The target is an EthD domain-containing protein from Halogranum.

Target sequence: MIKLVITLTRKEGTSFEEFKEYYLDEHVPIAEDITNLRKYTVAFALSPDRAEYDAVAELYFDSPGDLREGMESEAANAALEDIPNFAEPDAGFNMATEELVQVDRT

Starting nanobody, numbered sequentially along the chain: EVQLVESGGGLVQTGGSLRLSCTASGSLLLFQYLGWYRQVPGTQYELVAGISSSGRTTYEDSVKGRFTISRDNAKNTLYLQMNSLKPEDTGMYYCAGRALYLEGLSWGQGTQVTVSS

Co-folded model of the target and the binder:
């Protein structure tokens, strides 16, 4: 599958708990409607005071074309407009990747 | 796919001003960094000015203090205000940026700027 990986850092002046609460309660409901999205996970740092980033979002698509169409959708635009409400812009990285599962014992 | 279209180029005398516009067919928010590039035919593209999603700007030394880059996300438009133009500013000007879903730059078609002496 194709996966867009996005790192996030909390907005200056907010706590990790405020960041996590907004992300799950306000941002995720916007982002989950992104066109062609097959799987969506948000992973939070276990030790945010020691971690380089507060969270990693992973958005899954069937193809690079589906990713492109998804990120150009109205829902993706709304999600991008919401980012500054809880996260620092320009912090970290994003990367489009091909995920090849090596082990799955779930 | 998002398209970028430049306008506002033209012929201007030395010391004059122009304002270039770059309108996206979709959201400028897809681009974490946007820039204006210029080229004299047969040469490499030169970054003139860049702007991040947070509004941080960079400028080529030869244009610093004369050119100003800005963005209007509500209009999906990137601007380049060009003041105190010189003949060496003559060239084709392109807006470009890297979209989240692409590994390369997305480029506009270009707009010609000609500065006469």
């Amino acid at each position: 599958m194709i996966k867009l990986v996005i790192t996030l850092t909390r907005k200056e002046g907010t706590s990790f708990e405020e960041f996590k609460e907004y992300y799950l309660d306000e941002h995720v409901p916007i982002a989950e409607d992104i066109t062609n999205l097959r799987k969506y996970t948000v992973a939070f740092a276990l030790s945010p005071d020691r971690a380089e980033y507060d969270a990693v979002a992973e958005l899954y698509f069937d193809s690079p074309g589906d990713l492109r169409e998804g990120m150009e959708s109205e829902a993706a635009n709304a999600a991008l407009e919401d980012i500054p409400n809880f996260a620092e812009p320009d912090a970290g990285f994003n990367m489009a990747t091909e995920e090849l599962v090596q082990v799955d014992r779930t | 796919e998002v398209q970028l279209v430049e306008s506002g180029g033209g012929l201007v005398q030395t010391g004059g001003s122009l304002r270039l516009s770059c309108t996206a067919s979709g959201s400028l928010l897809l681009f974490q960094y946007l820039g204006w590039y210029r080229q004299v035919p047969g040469t490499q593209y030169e970054l003139v000015a860049g702007i991040s999603s947070s509004g941080r700007t960079t400028y080529e030394d030869s244009v610093k203090g004369r050119f100003t880059i800005s963005r209007d996300n509500a209009k999906n438009t990137l601007y380049l205000q060009m003041n105190s133009l010189k003949p060496e500013d003559t060239g084709m000007y392109y807006c470009a940026g890297r979209a989240l879903y692409l590994e390369g730059l997305s480029w506009g078609q270009g707009t010609q700027v000609t500065v006469s002496s």

Every structure and binding outcome here is a computational prediction rather than a measurement.

## Variant 1: position 100

In the binder's CDR3, Leu100 rests against the target's strand residue Asn94. How does mutating leucine 100 to tryptophan affect binding?

Prediction: Unfavourably; binding suffers. No reliable pose emerges, perhaps because the indole ring is too bulky here. The starting design remains the template, the best so far, on which the next variant is built.

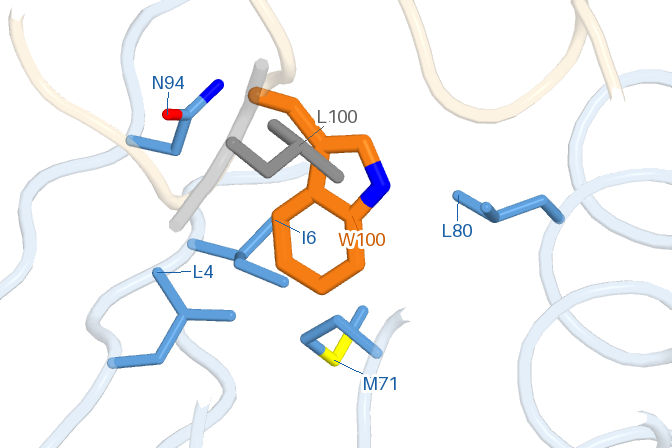
Leucine 100 to tryptophan, overlaid on the earlier pose near Met71, Leu80 and Asn94, with the old side chain gray, the new one orange and target residues blue. Dashes in these pictures mark polar contacts in a single prediction; the description keeps to bonds found in a majority of the models.

## Variant 2: position 53

Ser53 in CDR2 hydrogen-bonds to the target's loop residue Asp90 through both side chain and backbone. Is serine 53 to arginine an improvement?

Prediction: Yes, a large one, and this becomes the template. Arg53 keeps the backbone bond and lies against the target's Pro89, while the binder's Ser54 loses its packing on Asp90. A positive charge may suit this acidic loop, though Arg53 forms no salt bridge.

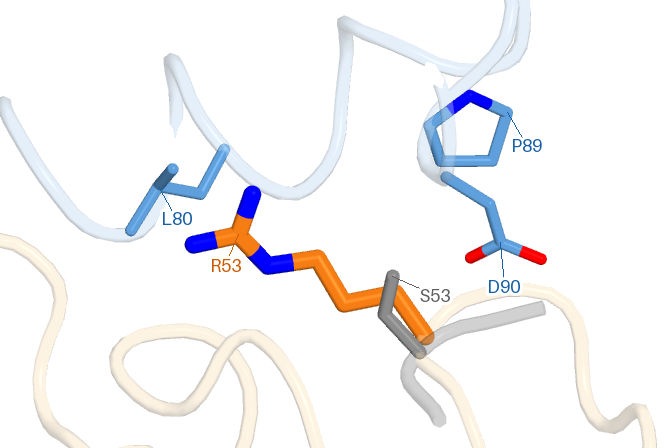
Serine 53 to arginine, with target Leu80, Pro89 and Asp90.

## Variant 3: positions 27, 29 and 52

In CDR1, Ser27 hydrogen-bonds to the target's helical Asn77, and Leu29 touches nearby Leu80 and Glu81. CDR2's Ser52 bonds to Asp90. Do serine 27 to tryptophan, leucine 29 to arginine and serine 52 to glycine make the binder less effective?

Prediction: Yes, less effective. Yet Trp27 spreads across target residues 72 to 74 and Asn77, and Arg29 gains a salt bridge to Glu81. Gly52 only grazes Asp90, and that lost hydrogen bond may outweigh the gains.

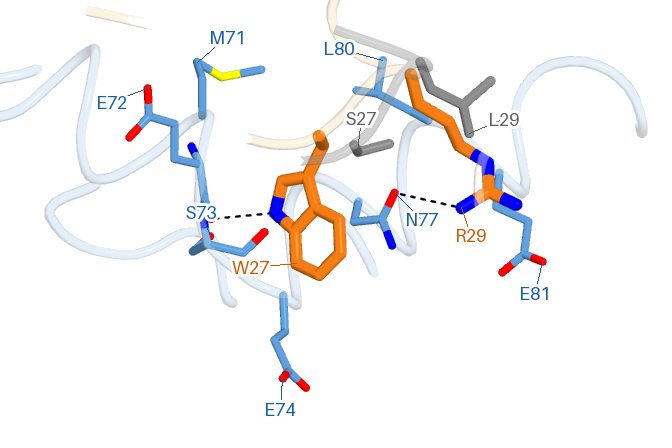
Serine 27 to tryptophan and leucine 29 to arginine, with target Glu72, Asn77, Leu80 and Glu81.

## Variant 4: positions 29, 53 and 100

The template's Leu29 touches Leu80 and Glu81, Arg53 meets Pro89 and Asp90, and Leu100 now nestles among the target's Leu4, Met71, Leu80 and Asn94. Do leucine 29 to serine, arginine 53 to leucine and leucine 100 to isoleucine leave binding better or worse?

Prediction: Much worse. Leu53 preserves arginine's contacts, but Ser29 hardly reaches the helix and Ile100 retains only Asn94. Reduced hydrophobic packing is a plausible cause.

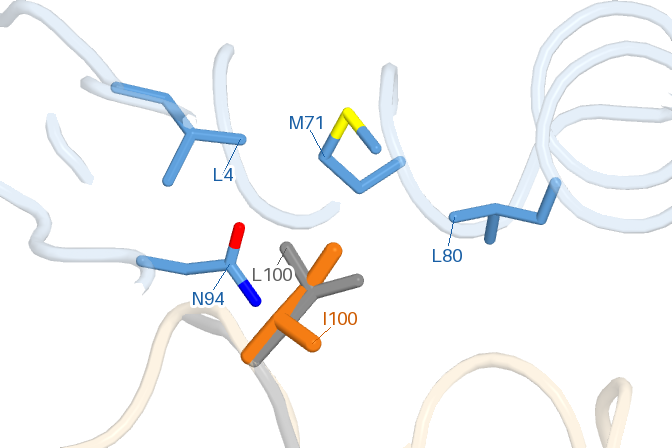
Leucine 100 to isoleucine, with target Leu4, Met71, Leu80 and Asn94.

## Variant 5: positions 29 and 101

CDR3's Tyr101 lies along the target's helical Leu67, Arg68, Met71 and Glu72, hydrogen-bonding to Glu72, while Leu29 covers Leu80 and Glu81. What happens with leucine 29 to threonine and tyrosine 101 to proline?

Prediction: Binding probably deteriorates sharply, with no trustworthy pose. Both mutations shrink a contacting side chain, and proline may also distort CDR3.

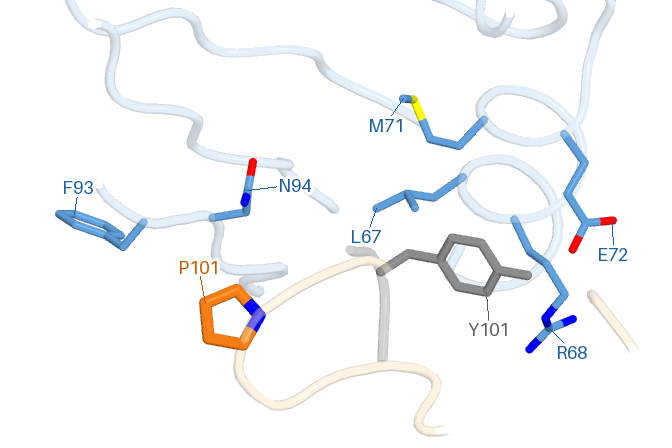
Tyrosine 101 to proline, overlaid on the earlier pose beside target Leu67, Arg68, Met71 and Glu72.

## Variant 6: positions 100 and 103

Leu100 contacts the target's Leu4, Met71, Leu80 and Asn94, whereas CDR3's Glu103 just brushes the strand residue Ala96. What is the effect of leucine 100 to isoleucine with glutamate 103 to aspartate?

Prediction: Favourable; binding improves, and both mutations enter the template. Ile100 keeps only Met71 and Asn94, Asp103 remains peripheral, and the binder's Val2 stops packing on Glu72. These contacts do not explain the gain.

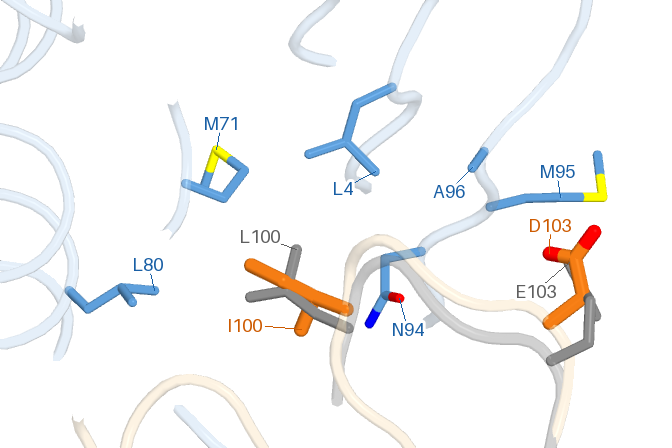
Leucine 100 to isoleucine and glutamate 103 to aspartate, with target Met71, Asn94 and Ala96.

## Variant 7: positions 56 and 58

In CDR2, Arg56 forms a salt bridge with the target's Asp90, and Thr58 has no consistent contact. Does arginine 56 to lysine with threonine 58 to asparagine improve binding?

Prediction: No; it is about the same, and the template stays. Lys56 scarcely meets Asp90 and Asn58 adds no contact, suggesting the salt bridge is dispensable.

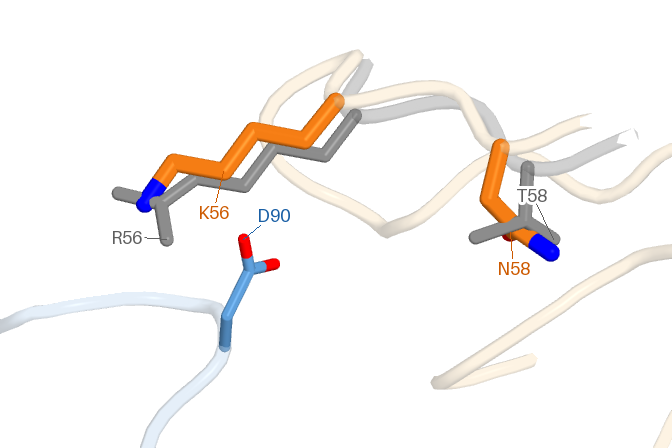
Arginine 56 to lysine and threonine 58 to asparagine, with target Asp90.

## Variant 8: positions 98, 101 and 103

Within CDR3, Arg98 hydrogen-bonds to the target's Asn94, Tyr101 grips the Glu72 helix, and Asp103 skims Ala96. Do arginine 98 to histidine, tyrosine 101 to phenylalanine and aspartate 103 to phenylalanine weaken the binder?

Prediction: Yes, greatly, and the pose becomes uncertain. Phenylalanine lacks the hydroxyl for bonding to Glu72, but the other mutations could matter as much.

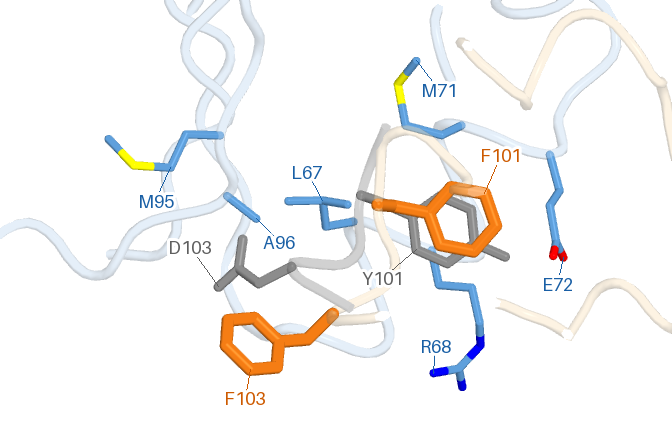
Tyrosine 101 and aspartate 103 to phenylalanine, with target Arg68, Glu72 and Ala96.

## Variant 9: positions 29, 30 and 54

Leu29 sits on the target's Leu80 and Glu81, its CDR1 neighbour Leu30 on Met71, and CDR2's Ser54 hydrogen-bonds to Asp90. Is binding better or worse with leucine 29 to threonine, leucine 30 to proline and serine 54 to arginine?

Prediction: Far worse, with no dependable pose. Disturbing the helix and loop contacts together may leave too little to orient the binder.

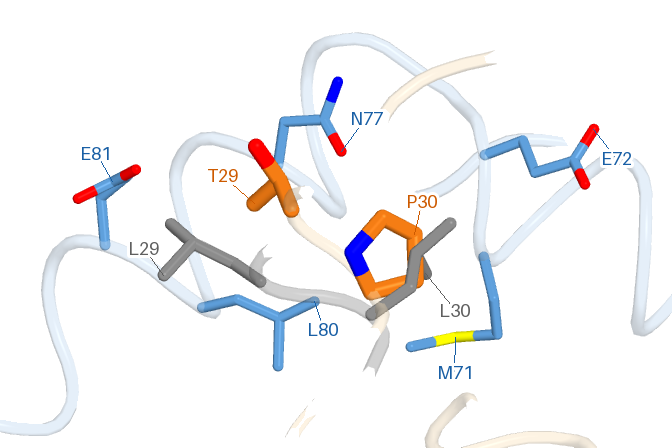
Leucine 29 to threonine and leucine 30 to proline, with target Met71, Leu80 and Glu81.

## Variant 10: positions 98, 101 and 103

Arg98, Tyr101 and Asp103 face the target's Asn94, Glu72 helix and Ala96, respectively. What follows from arginine 98 to glutamate, tyrosine 101 to lysine and aspartate 103 to lysine?

Prediction: Binding probably falls steeply, and no convincing pose appears. Two charge reversals accompany the loss of the aromatic ring, so the cause cannot be isolated.

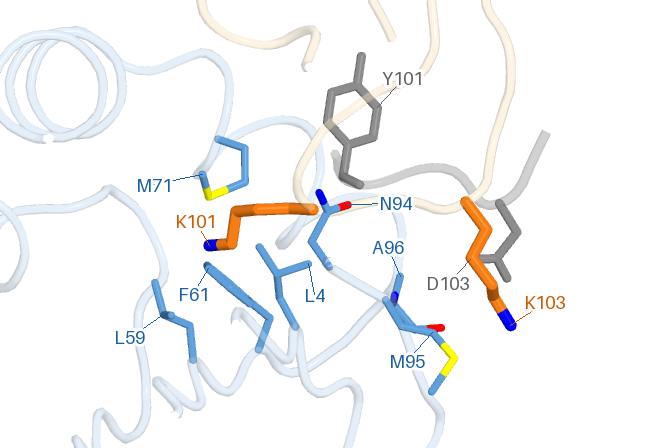
Tyrosine 101 and aspartate 103 to lysine, overlaid on the earlier pose near target Met71, Asn94 and Ala96.

## Variant 11: position 31

Phe31 in CDR1 makes no lasting contact with the target. How does phenylalanine 31 to tyrosine affect binding?

Prediction: Unfavourably; binding declines. Tyr31 also stays clear of the target, so the contacts offer no explanation.

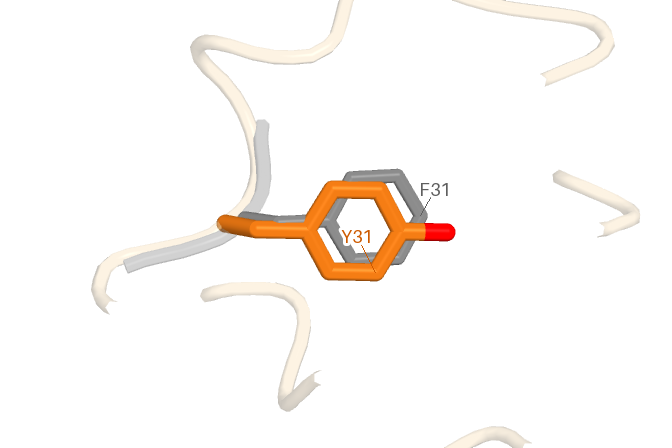
Phenylalanine 31 to tyrosine, with no target residue close enough to draw.

## Variant 12: positions 53 and 98

Arg53 meets the target's Pro89 and Asp90, and Arg98 bonds to Asn94. Does arginine 53 to alanine with arginine 98 to lysine give an improvement?

Prediction: No, a regression. Ala53 keeps the Pro89 contact and backbone bond, while Lys98 barely reaches Asn94. Losing the charge at 53 or the hydrogen bond at 98 could be responsible.

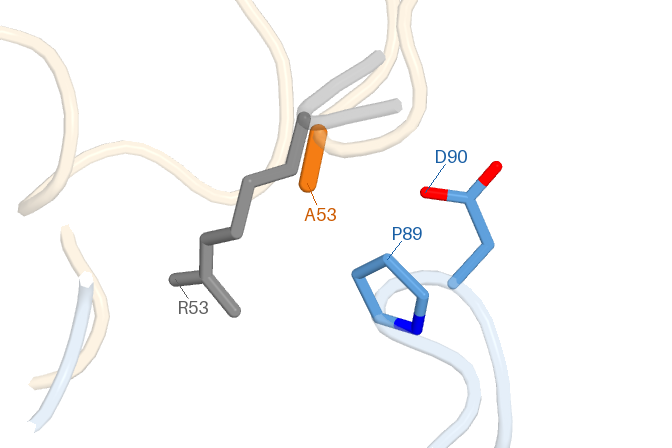
Arginine 53 to alanine, with target Pro89 and Asp90.

## Variant 13: position 101

Tyr101 spans the target's Leu67, Arg68, Met71 and Glu72. Does tyrosine 101 to threonine alone make the binder less effective?

Prediction: Yes, much less. Thr101 touches only Leu67, and the binder's Ile100 loses Met71. Threonine has a hydroxyl but seems too short to cover the helix or reach Glu72.

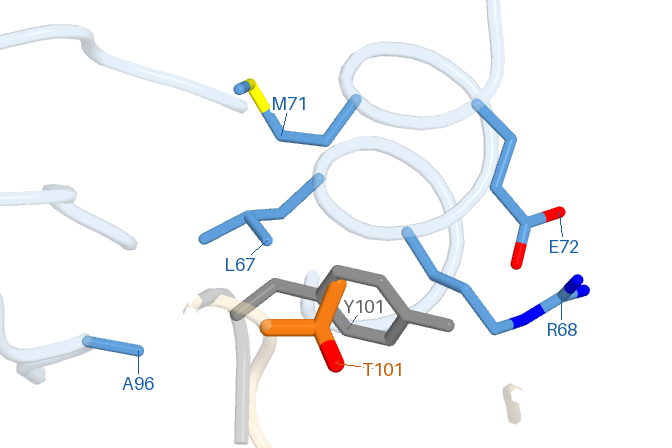
Tyrosine 101 to threonine, with target Leu67, Arg68, Met71 and Glu72.

## Variant 14: position 30

Leu30 leans on the target's Met71. Does leucine 30 to phenylalanine leave binding better or worse?

Prediction: Much worse. Phe30 adds contacts with Glu72, Asn77 and Leu80, and the binder's Ile100 gains Leu80. The rigid ring may crowd these helical residues; touching more of them need not mean fitting better.

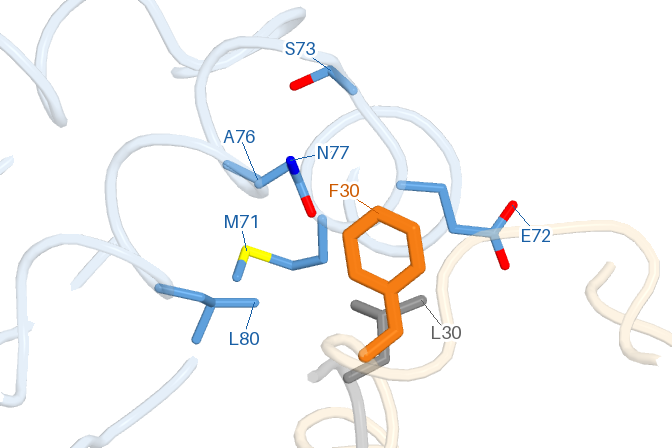
Leucine 30 to phenylalanine, with target Met71, Glu72, Asn77 and Leu80.

## Variant 15: position 100

Ile100 bridges the target's Met71 and Asn94. What happens with isoleucine 100 to alanine?

Prediction: Binding probably drops substantially. Ala100 retains only Asn94, although the binder's Val2 again packs on Glu72. Together with the tryptophan result, this suggests the site suits a medium-sized hydrophobic side chain.

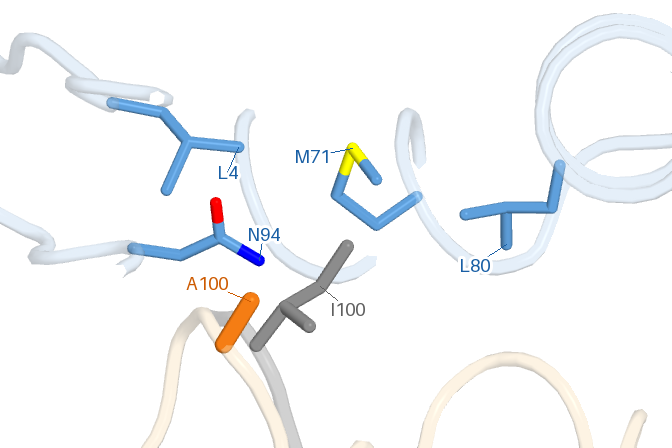
Isoleucine 100 to alanine, with target Leu4, Met71, Leu80 and Asn94.

## Variant 16: positions 31, 98 and 99

Arg98 bonds to the target's Asn94, while neither Phe31 nor CDR3's Ala99 holds a stable contact. What is the effect of phenylalanine 31 to tyrosine, arginine 98 to lysine and alanine 99 to leucine?

Prediction: Favourable; binding improves, and all three join the template. Tyr31 and Leu99 stay off the target, and Lys98 merely brushes Asn94. Elsewhere, the binder's Leu30 gains Glu72 and Leu80, Val2 packs on Glu72, and Ile100 loses Met71. The mutations at 31 and 98 appeared in poorer variants, so Leu99 may help by reshaping the loops, but it is never tested alone.

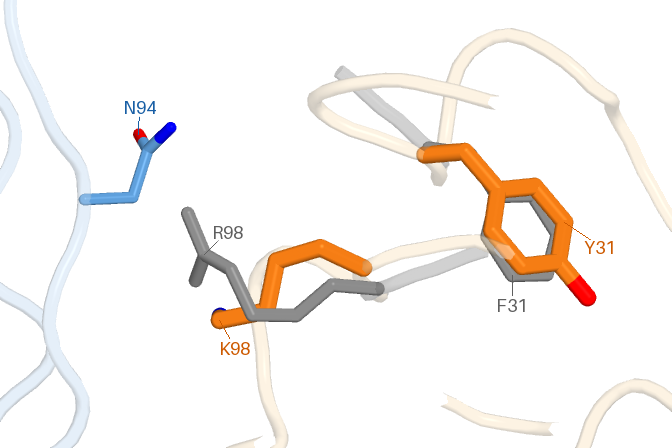
Arginine 98 to lysine and phenylalanine 31 to tyrosine, with target Asn94.

## Variant 17: positions 29, 33 and 99

Leu29 contacts the target's Leu80 and Glu81; CDR1's Tyr33 and CDR3's Leu99 have no regular target partner. Are leucine 29 to serine, tyrosine 33 to isoleucine and leucine 99 to alanine an improvement?

Prediction: No, a large regression. Ser29 only skims the helix, positions 33 and 99 remain out of contact, and the binder's Leu30 loses Glu72. Lost packing and altered loop support could both contribute.

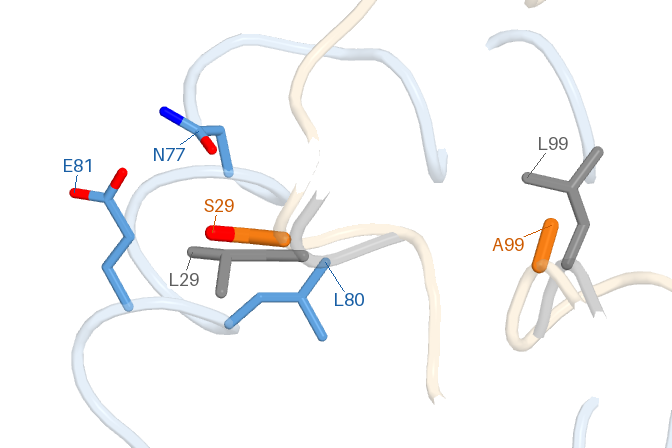
Leucine 29 to serine and leucine 99 to alanine, with target Asn77, Leu80 and Glu81.

## Variant 18: positions 30, 54 and 56

Leu30 touches the target's Met71, Glu72 and Leu80, while Ser54 and Arg56 both engage Asp90. Do leucine 30 to isoleucine, serine 54 to lysine and arginine 56 to lysine reduce binding?

Prediction: Yes, severely, leaving no credible pose. Lys56 was tolerated in variant 7, so suspicion falls on the changed shape at 30 or the lost serine hydroxyl at 54.

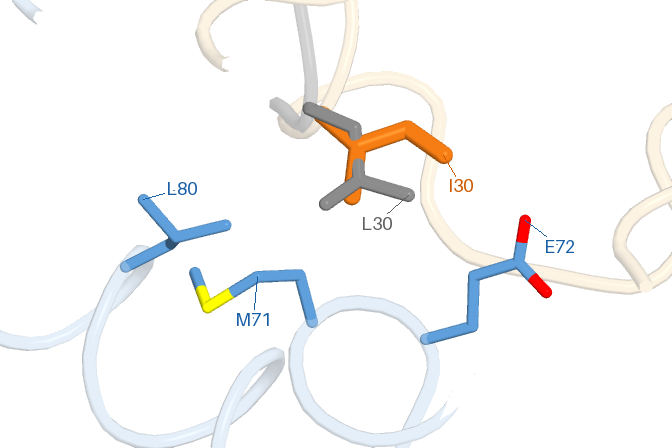
Leucine 30 to isoleucine, with target Met71, Glu72 and Leu80.

## What this target wants

Variant 16 is the best design overall, with a confidently modelled interface and far better predicted binding than the start. It carries Tyr31, Arg53, Lys98, Leu99, Ile100 and Asp103.

Final sequence: EVQLVESGGGLVQTGGSLRLSCTASGSLLLYQYLGWYRQVPGTQYELVAGISRSGRTTYEDSVKGRFTISRDNAKNTLYLQMNSLKPEDTGMYYCAGKLIYLDGLSWGQGTQVTVSS

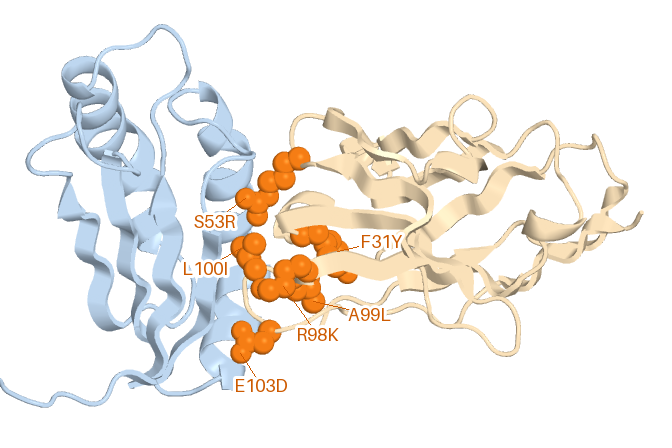
The final complex, target pale blue and binder pale orange, with side chains that differ from the start as orange spheres.

Against the target's helices, the predictions favor tyrosine at binder position 101, covering Leu67 to Glu72 and hydrogen-bonding to Glu72. They also favor leucines at 29 and 30, over Met71, Leu80 and Glu81, though 29 was only changed in combination. Position 100, between the helices and Asn94, suits a medium aliphatic side chain such as isoleucine.

At the target's Pro89 and Asp90 loop, they favor arginine at 53. The serines at 52 and 54 both hydrogen-bond to Asp90 and seem worth keeping, while the salt bridge from 56 appears optional.

The predictions argue against shrinking 100 or 101, placing a bulky aromatic at 30 or 100, and judging a mutation only by the contacts it adds.